Student: The target is the small heat shock protein HSP20 from Paenibacillus.

Target sequence: MNMKKVKEWMELANQCATGDFWGTIMDSNDQDDPLSTTPESWSPPVDIFSTSDETFILVELPGIRKEELDLTMIGDSLIIKGMKNNRIPIEDSILSERYTGTFERSIRLPYPVQWNTVSAKLAEGMLVLRFPLPLYREAKISVE

Starting nanobody: EVQLVESGGGLVQAGGSLRLSCVASGILSDTNYMAWYRQPPGNERDWVATILNSRLVYADSVKGRFTVSRDNAKNTLYLQMNSLEPEDTATYYCWDDLHEIWGQGTLVTVSS

Here is the predicted structure of the unmutated complex.
Amino acid sequence: MNMKKVKEWMELANQCATGDFWGTIMDSNDQDDPLSTTPESWSPPVDIFSTSDETFILVELPGIRKEELDLTMIGDSLIIKGMKNNRIPIEDSILSERYTGTFERSIRLPYPVQWNTVSAKLAEGMLVLRFPLPLYREAKISVE
Amino acid sequence: EVQLVESGGGLVQAGGSLRLSCVASGILSDTNYMAWYRQPPGNERDWVATILNSRLVYADSVKGRFTVSRDNAKNTLYLQMNSLEPEDTATYYCWDDLHEIWGQGTLVTVSS
């Protein structure tokens, strides 16, 4: 199966699973704040690093709950979708610097990763993803 | 603003070697990864090799023949390509994950 078809299938499945919900929330949020200069999306800060046998991706997601987060892997990319909302109804805004609304970020993975090897945990405003570092799986040398 | 410029491509006979360079106009990070990709004529861009925190990862098709290195003092990422095969013919691109940018590419043609 080629990567293009896999990407198309995963993208379609993700849209079916989350599209109606996110679309509805997005339409409600951005239209009621006249002082907002809302960008089309927000891009959370990301660090990528490795330890001896794992790669970590750290994503700063302040105010995001697990139920508001959608993670998918398509080909060589990790797609992060979510909703930043106000926990308190906004009536009159005097200052509005926080992004609110839906967001989507694509992170190109440092190497091909099988999705079933990825561990994801969201805690204290930080999403932590972990997956194996493919060191030298051909290190076994045949004795001739 | 960071820009990446690849160089070192050209025509080489099968079995030969080339060394590609990717020069950055800005600061390179050790925290995120840099990678080499290649795009064969008429095909999609394929991953070749990655350097992440001094760890090196290679695609199976190039392991043992290609070597990645980085010189932070020169803001340069290198790809040493040995034992080249006609299947290695492609435009080679450098990727900087921190700034999410590609270079413009350098063409490598391996003749049989």

Tutor: Every structure and binding outcome here is predicted by modeling, not measured.

Student: Numbering sequentially along each chain, the first candidate is L52->V in the binder's CDR2. The leucine rests against target I48, F49, S50 and T55. What happens?

Tutor: It is a large predicted loss, with no reliable placement on the target. Valine is probably too short to fill that patch, or branches too near the backbone.

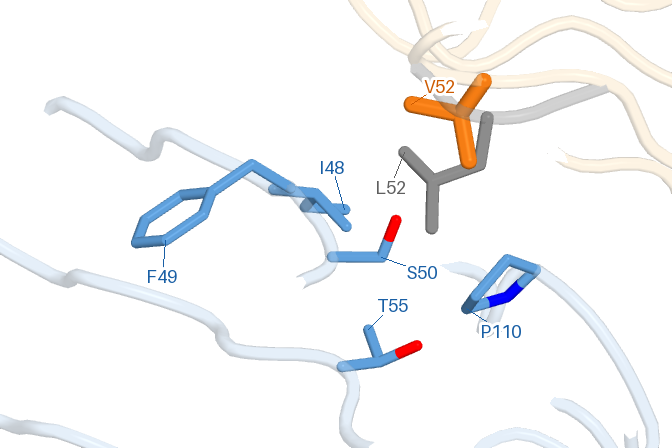
L52->V is overlaid on the earlier pose near target I48, F49, S50 and T55, with the old side chain gray, the new orange and target residues blue. Throughout, dashed lines are the polar contacts of just the one model drawn; the text counts only contacts that most of the models share.

Student: What about L52->I with T31->I? Binder T31, in CDR1, only grazes target D47, I48 and F49.

Tutor: The pair is computed to be strongly unfavorable, and its pose is uncertain. Isoleucine branches early like valine, so leucine's shape may matter, but either swap could be responsible.

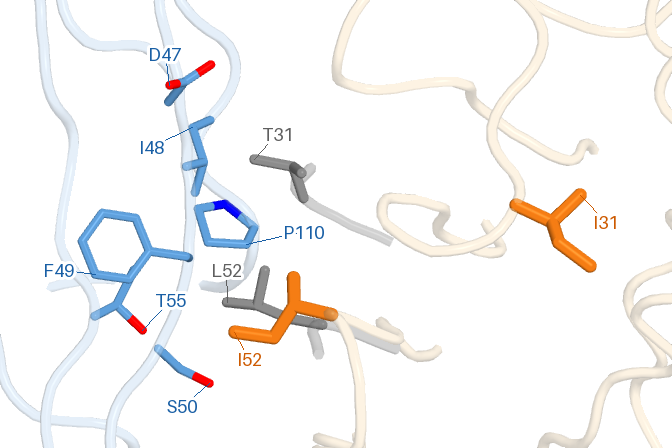
L52->I and T31->I are overlaid on the earlier pose near target D47, I48, F49 and S50.

Student: Binder N32 just brushes target I48. How does N32->Y fare?

Tutor: It gives a predicted loss. No convincing pose emerges; perhaps the ring is too bulky beside that target strand.

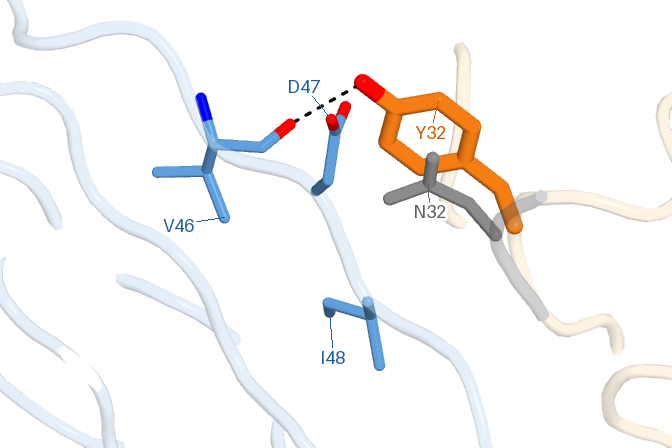
N32->Y is shown with target V46, D47 and I48.

Student: And N32->L with T50->L? Binder T50 lies against target P110 and hydrogen-bonds to its backbone.

Tutor: The predicted loss is large, so the starting design remains the baseline. The binder has no dependable pose. Leucine lacks threonine's hydrogen-bonding hydroxyl, a plausible cost, though the swaps cannot be separated.

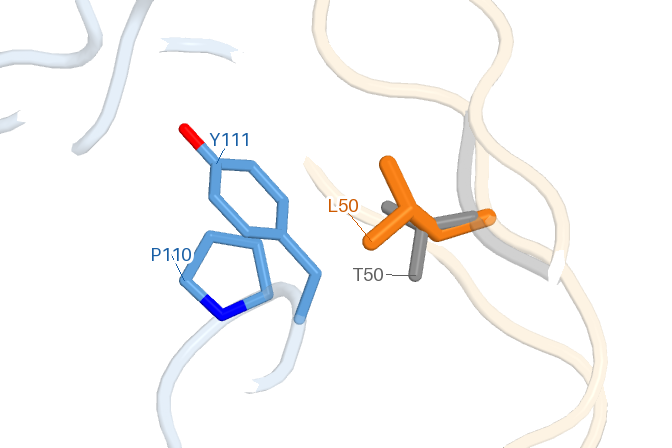
T50->L is overlaid on the earlier pose beside target P110 and Y111.

Student: Next, T31->K comes with E100->R. Binder T31 has only its glancing contacts, while E100 in CDR3 forms a salt bridge with target R105.

Tutor: Together they bring a predicted gain and become the baseline. K31 merely skims target I48, and R100 puts a positive charge near the positive target R105. These contacts do not explain the gain, and neither swap can be credited alone.

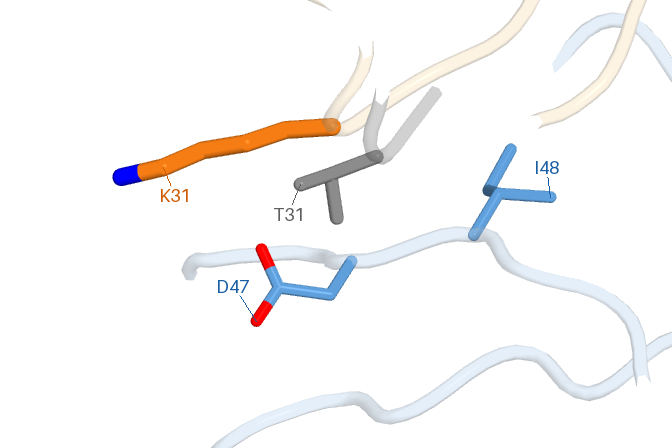
T31->K is shown with target D47 and I48.

Student: Binder V57, in CDR2, sits against target Y111 and P134. What does V57->I do?

Tutor: It is computed to be favorable and joins the baseline. Isoleucine touches the same two residues, and its extra carbon probably fills the nonpolar space beside their rings more fully.

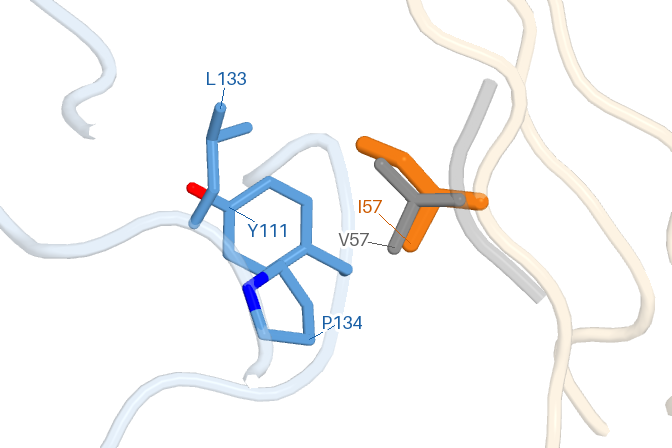
V57->I is shown with target Y111, L133 and P134.

Student: How about N53->K? This CDR2 asparagine touches target F49 and hydrogen-bonds to target S50 at both backbone and side chain.

Tutor: A large predicted loss follows. Lysine finds no steady partner, and neighboring binder L52 loses contact with target I48 and T55. The short amide likely anchors this part of the loop.

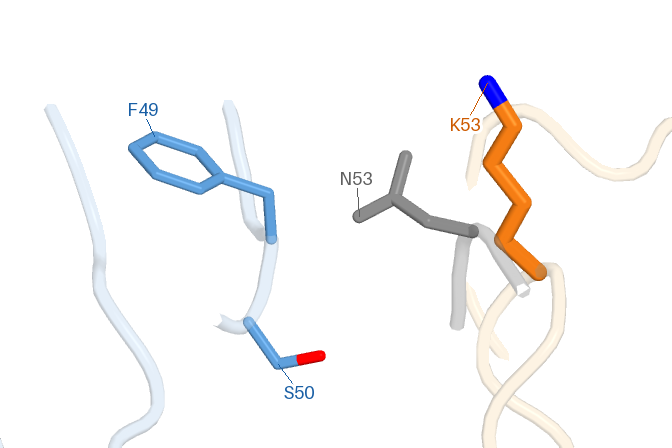
N53->K is shown with target F49 and S50.

Student: Binder Y33, in CDR1, contacts target I48, L109 and P110 and hydrogen-bonds to the target backbone at R108 and L109. What comes of Y33->L?

Tutor: That swap is computed to be highly unfavorable, with no trustworthy pose. Leucine is hydrophobic, but probably cannot replace the ring's reach or the hydroxyl's bonding.

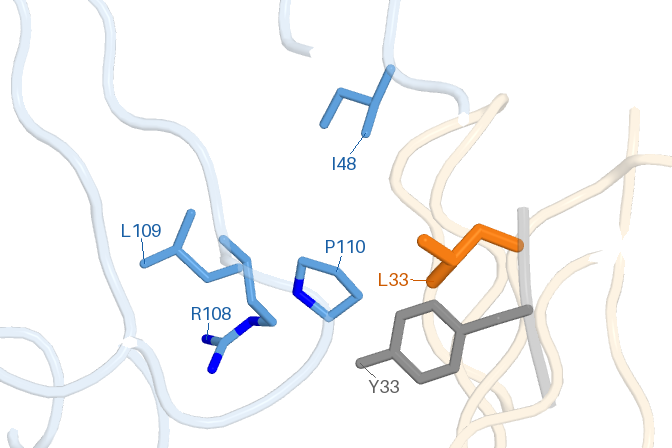
Y33->L is shown with target I48, R108, L109 and P110.

Student: And Y33->N, replacing the same tyrosine?

Tutor: This is also a large predicted loss, and the placement is unresolved. Asparagine can hydrogen-bond but is much shorter, which suggests that polarity alone is insufficient too.

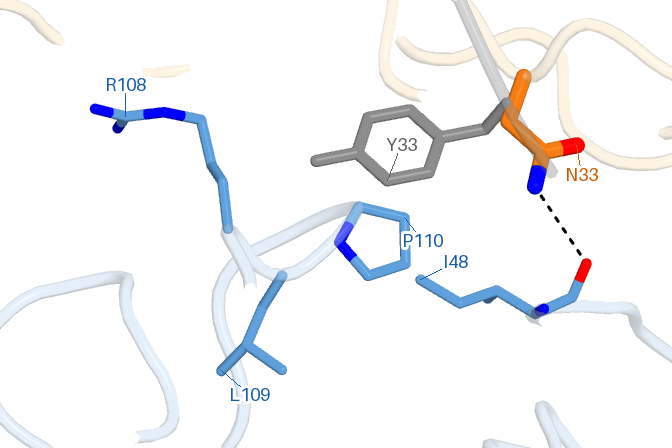
Y33->N is shown with target I48, R108, L109 and P110.

Student: Binder R100 sits near the like-charged target R105. What about R100->K?

Tutor: It is a predicted loss, so arginine stays. Lysine leaves the same charges close together, and the contacts offer no clear explanation. Arginine's flat, diffusely charged tip might tolerate another arginine better.

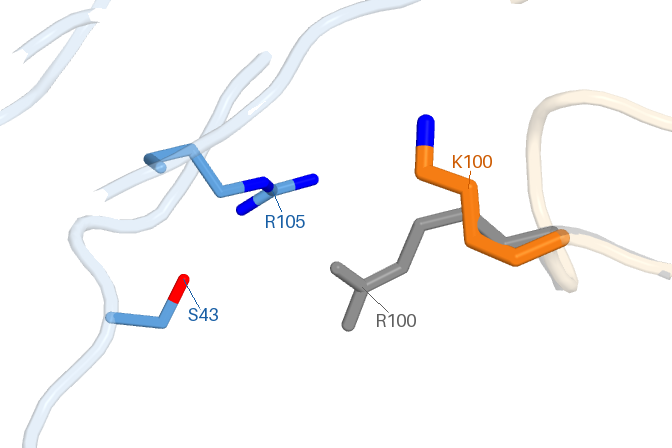
R100->K is shown with target S43 and R105.

Student: Another candidate combines T50->F and I57->F. Binder T50 bonds to the backbone of target P110, and I57 meets target Y111 and P134.

Tutor: The combination is computed to be strongly unfavorable. It cannot be positioned with confidence. Two added rings may crowd this surface, and a hydroxyl is gone, but each swap's share is unknown.

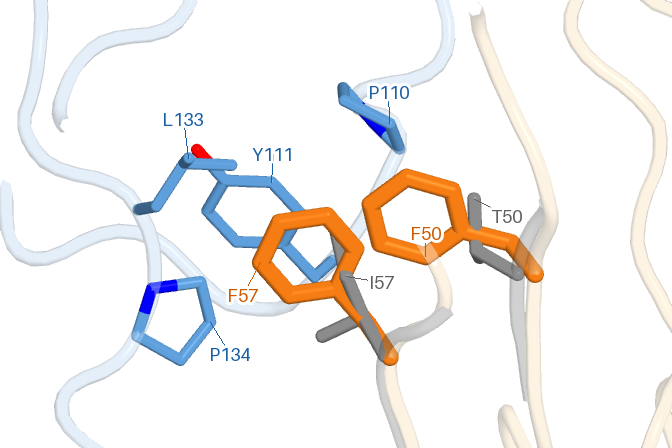
T50->F and I57->F are overlaid on the earlier pose near target P110, Y111, L133 and P134.

Student: Binder R55, in CDR2, touches target S52 and L133 and hydrogen-bonds to the backbone of target T51. How does R55->K compare?

Tutor: It yields a predicted gain and is carried forward. K55 hydrogen-bonds to target S50 and nestles against target S50, L133 and Y136. Backbone-to-backbone hydrogen bonds also appear from binder S54 to target A139 and from binder L56 to target R137, which L56 now leans on too. The slimmer lysine may let the target's tail lie alongside CDR2.

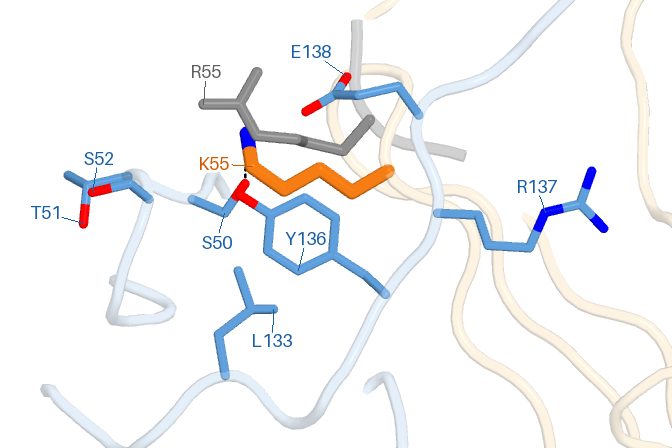
R55->K is shown with target S50, T51, S52, L133, Y136 and R137.

Student: What about I57->L, where the binder's isoleucine contacts target Y111 and P134?

Tutor: The result is a large predicted loss. Leucine keeps both partners, and binder K55 picks up target S52, but binder N32 loses the packing and backbone hydrogen bonds it has with target I48 in the baseline. The different branching may shift the whole binder.

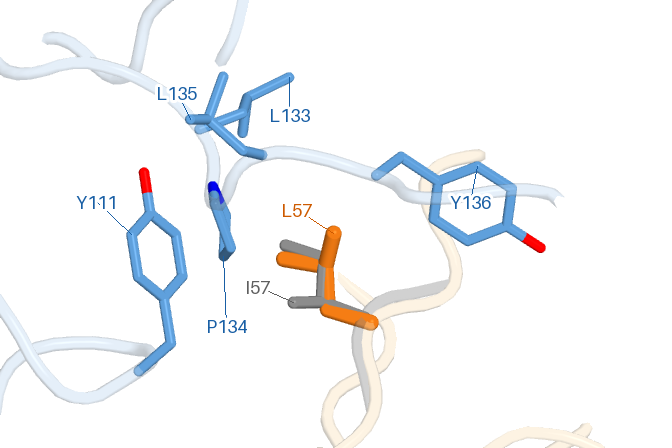
I57->L is shown with target Y111 and L133 through Y136.

Student: And K55->Y? The binder's lysine bonds to target S50 and touches target L133 and Y136.

Tutor: It is computed to be unfavorable. Tyrosine contacts target S50, T51, S52 and L133, bonding to the T51 and S52 backbones, and binder L52 reaches target P110. However, the backbone bonds to target R137 and A139 vanish. Arginine here also lacks them, so the tail pairing seems to outweigh extra local contacts.

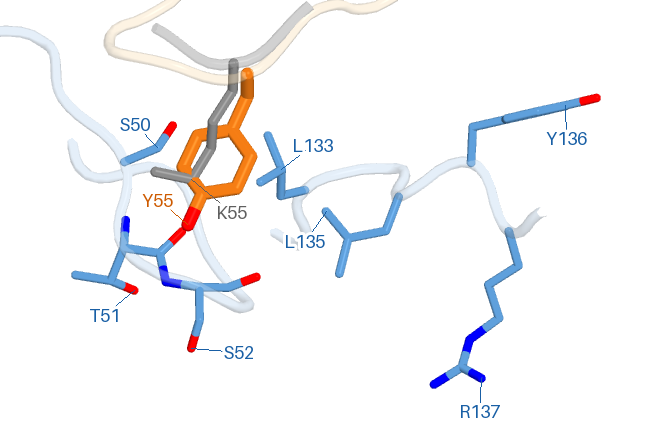
K55->Y is shown with target S50, T51, S52, L133, Y136 and R137.

Student: Binder K31 hardly reaches target I48. What does K31->F do?

Tutor: It produces a large predicted loss, without a credible pose. So faint a contact does not explain this, though an aromatic ring might alter how CDR1 sits.

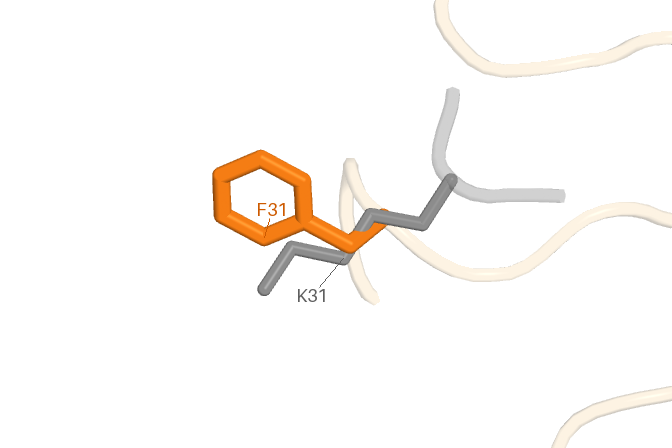
K31->F is shown with no target residue near enough to draw.

Student: What about Y33->G with L56->Y? Binder Y33 engages target I48 and R108 through P110. Binder L56 lies along target R137, E138 and A139, pairing with the R137 backbone.

Tutor: These are computed to be very unfavorable together, and the baseline stands. No clear pose results. Removing the ring at 33 could suffice, given the other swaps there, so the effect of L56->Y is unknown.

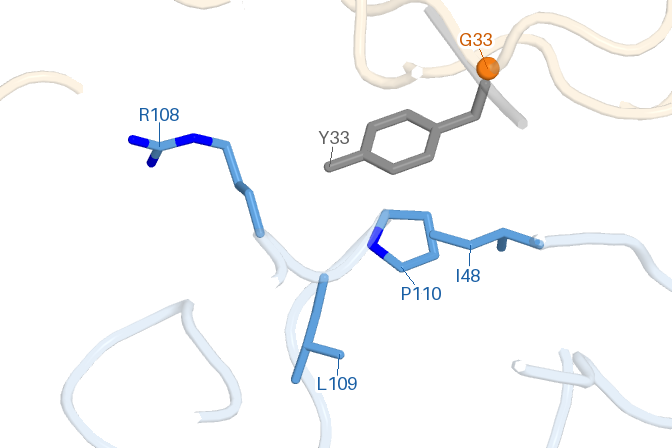
Y33->G is overlaid on the earlier pose near target I48, R108, L109 and P110.

Student: Which design is best overall?

Tutor: The one carrying T31->K, R55->K, V57->I and E100->R. It shows a large predicted gain over the start, and its interface is modeled with moderate confidence.

Final sequence: EVQLVESGGGLVQAGGSLRLSCVASGILSDKNYMAWYRQPPGNERDWVATILNSKLIYADSVKGRFTVSRDNAKNTLYLQMNSLEPEDTATYYCWDDLHRIWGQGTLVTVSS

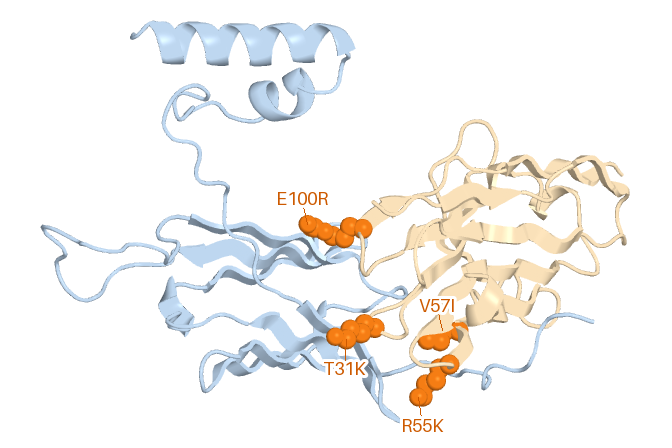
The whole final complex has the target pale blue, the binder pale orange and the side chains changed from the start as orange spheres.

Student: What does this target want from a binder?

Tutor: The predictions favor a close fit to three stretches of the target. Along its I48 to S50 strand, they favor leucine at binder 52 and compact, hydrogen-bonding asparagines at 32 and 53. Around target R108 to P112, they favor side chains that both pack and bond to backbone, namely binder Y33, T50 and W47, although W47 is never varied and T50 never alone. Binder Y37, W95 and W102, also unvaried, lie against target R108.

Toward the target's L133 to A139 tail, they favor isoleucine at binder 57 and lysine at 55, with the backbones of binder 54 and 56 pairing along the tail. Binder K31 and R100 are favored together, for unclear reasons.

They disfavor removing the ring at binder 33, early branching at 52, lysine at 53 or 100, leucine at 57, aromatics at 31, 32 or 55, and possibly bulk at 50. Exact shape and preserved backbone hydrogen bonds appear to matter more for predicted binding than added hydrophobic size.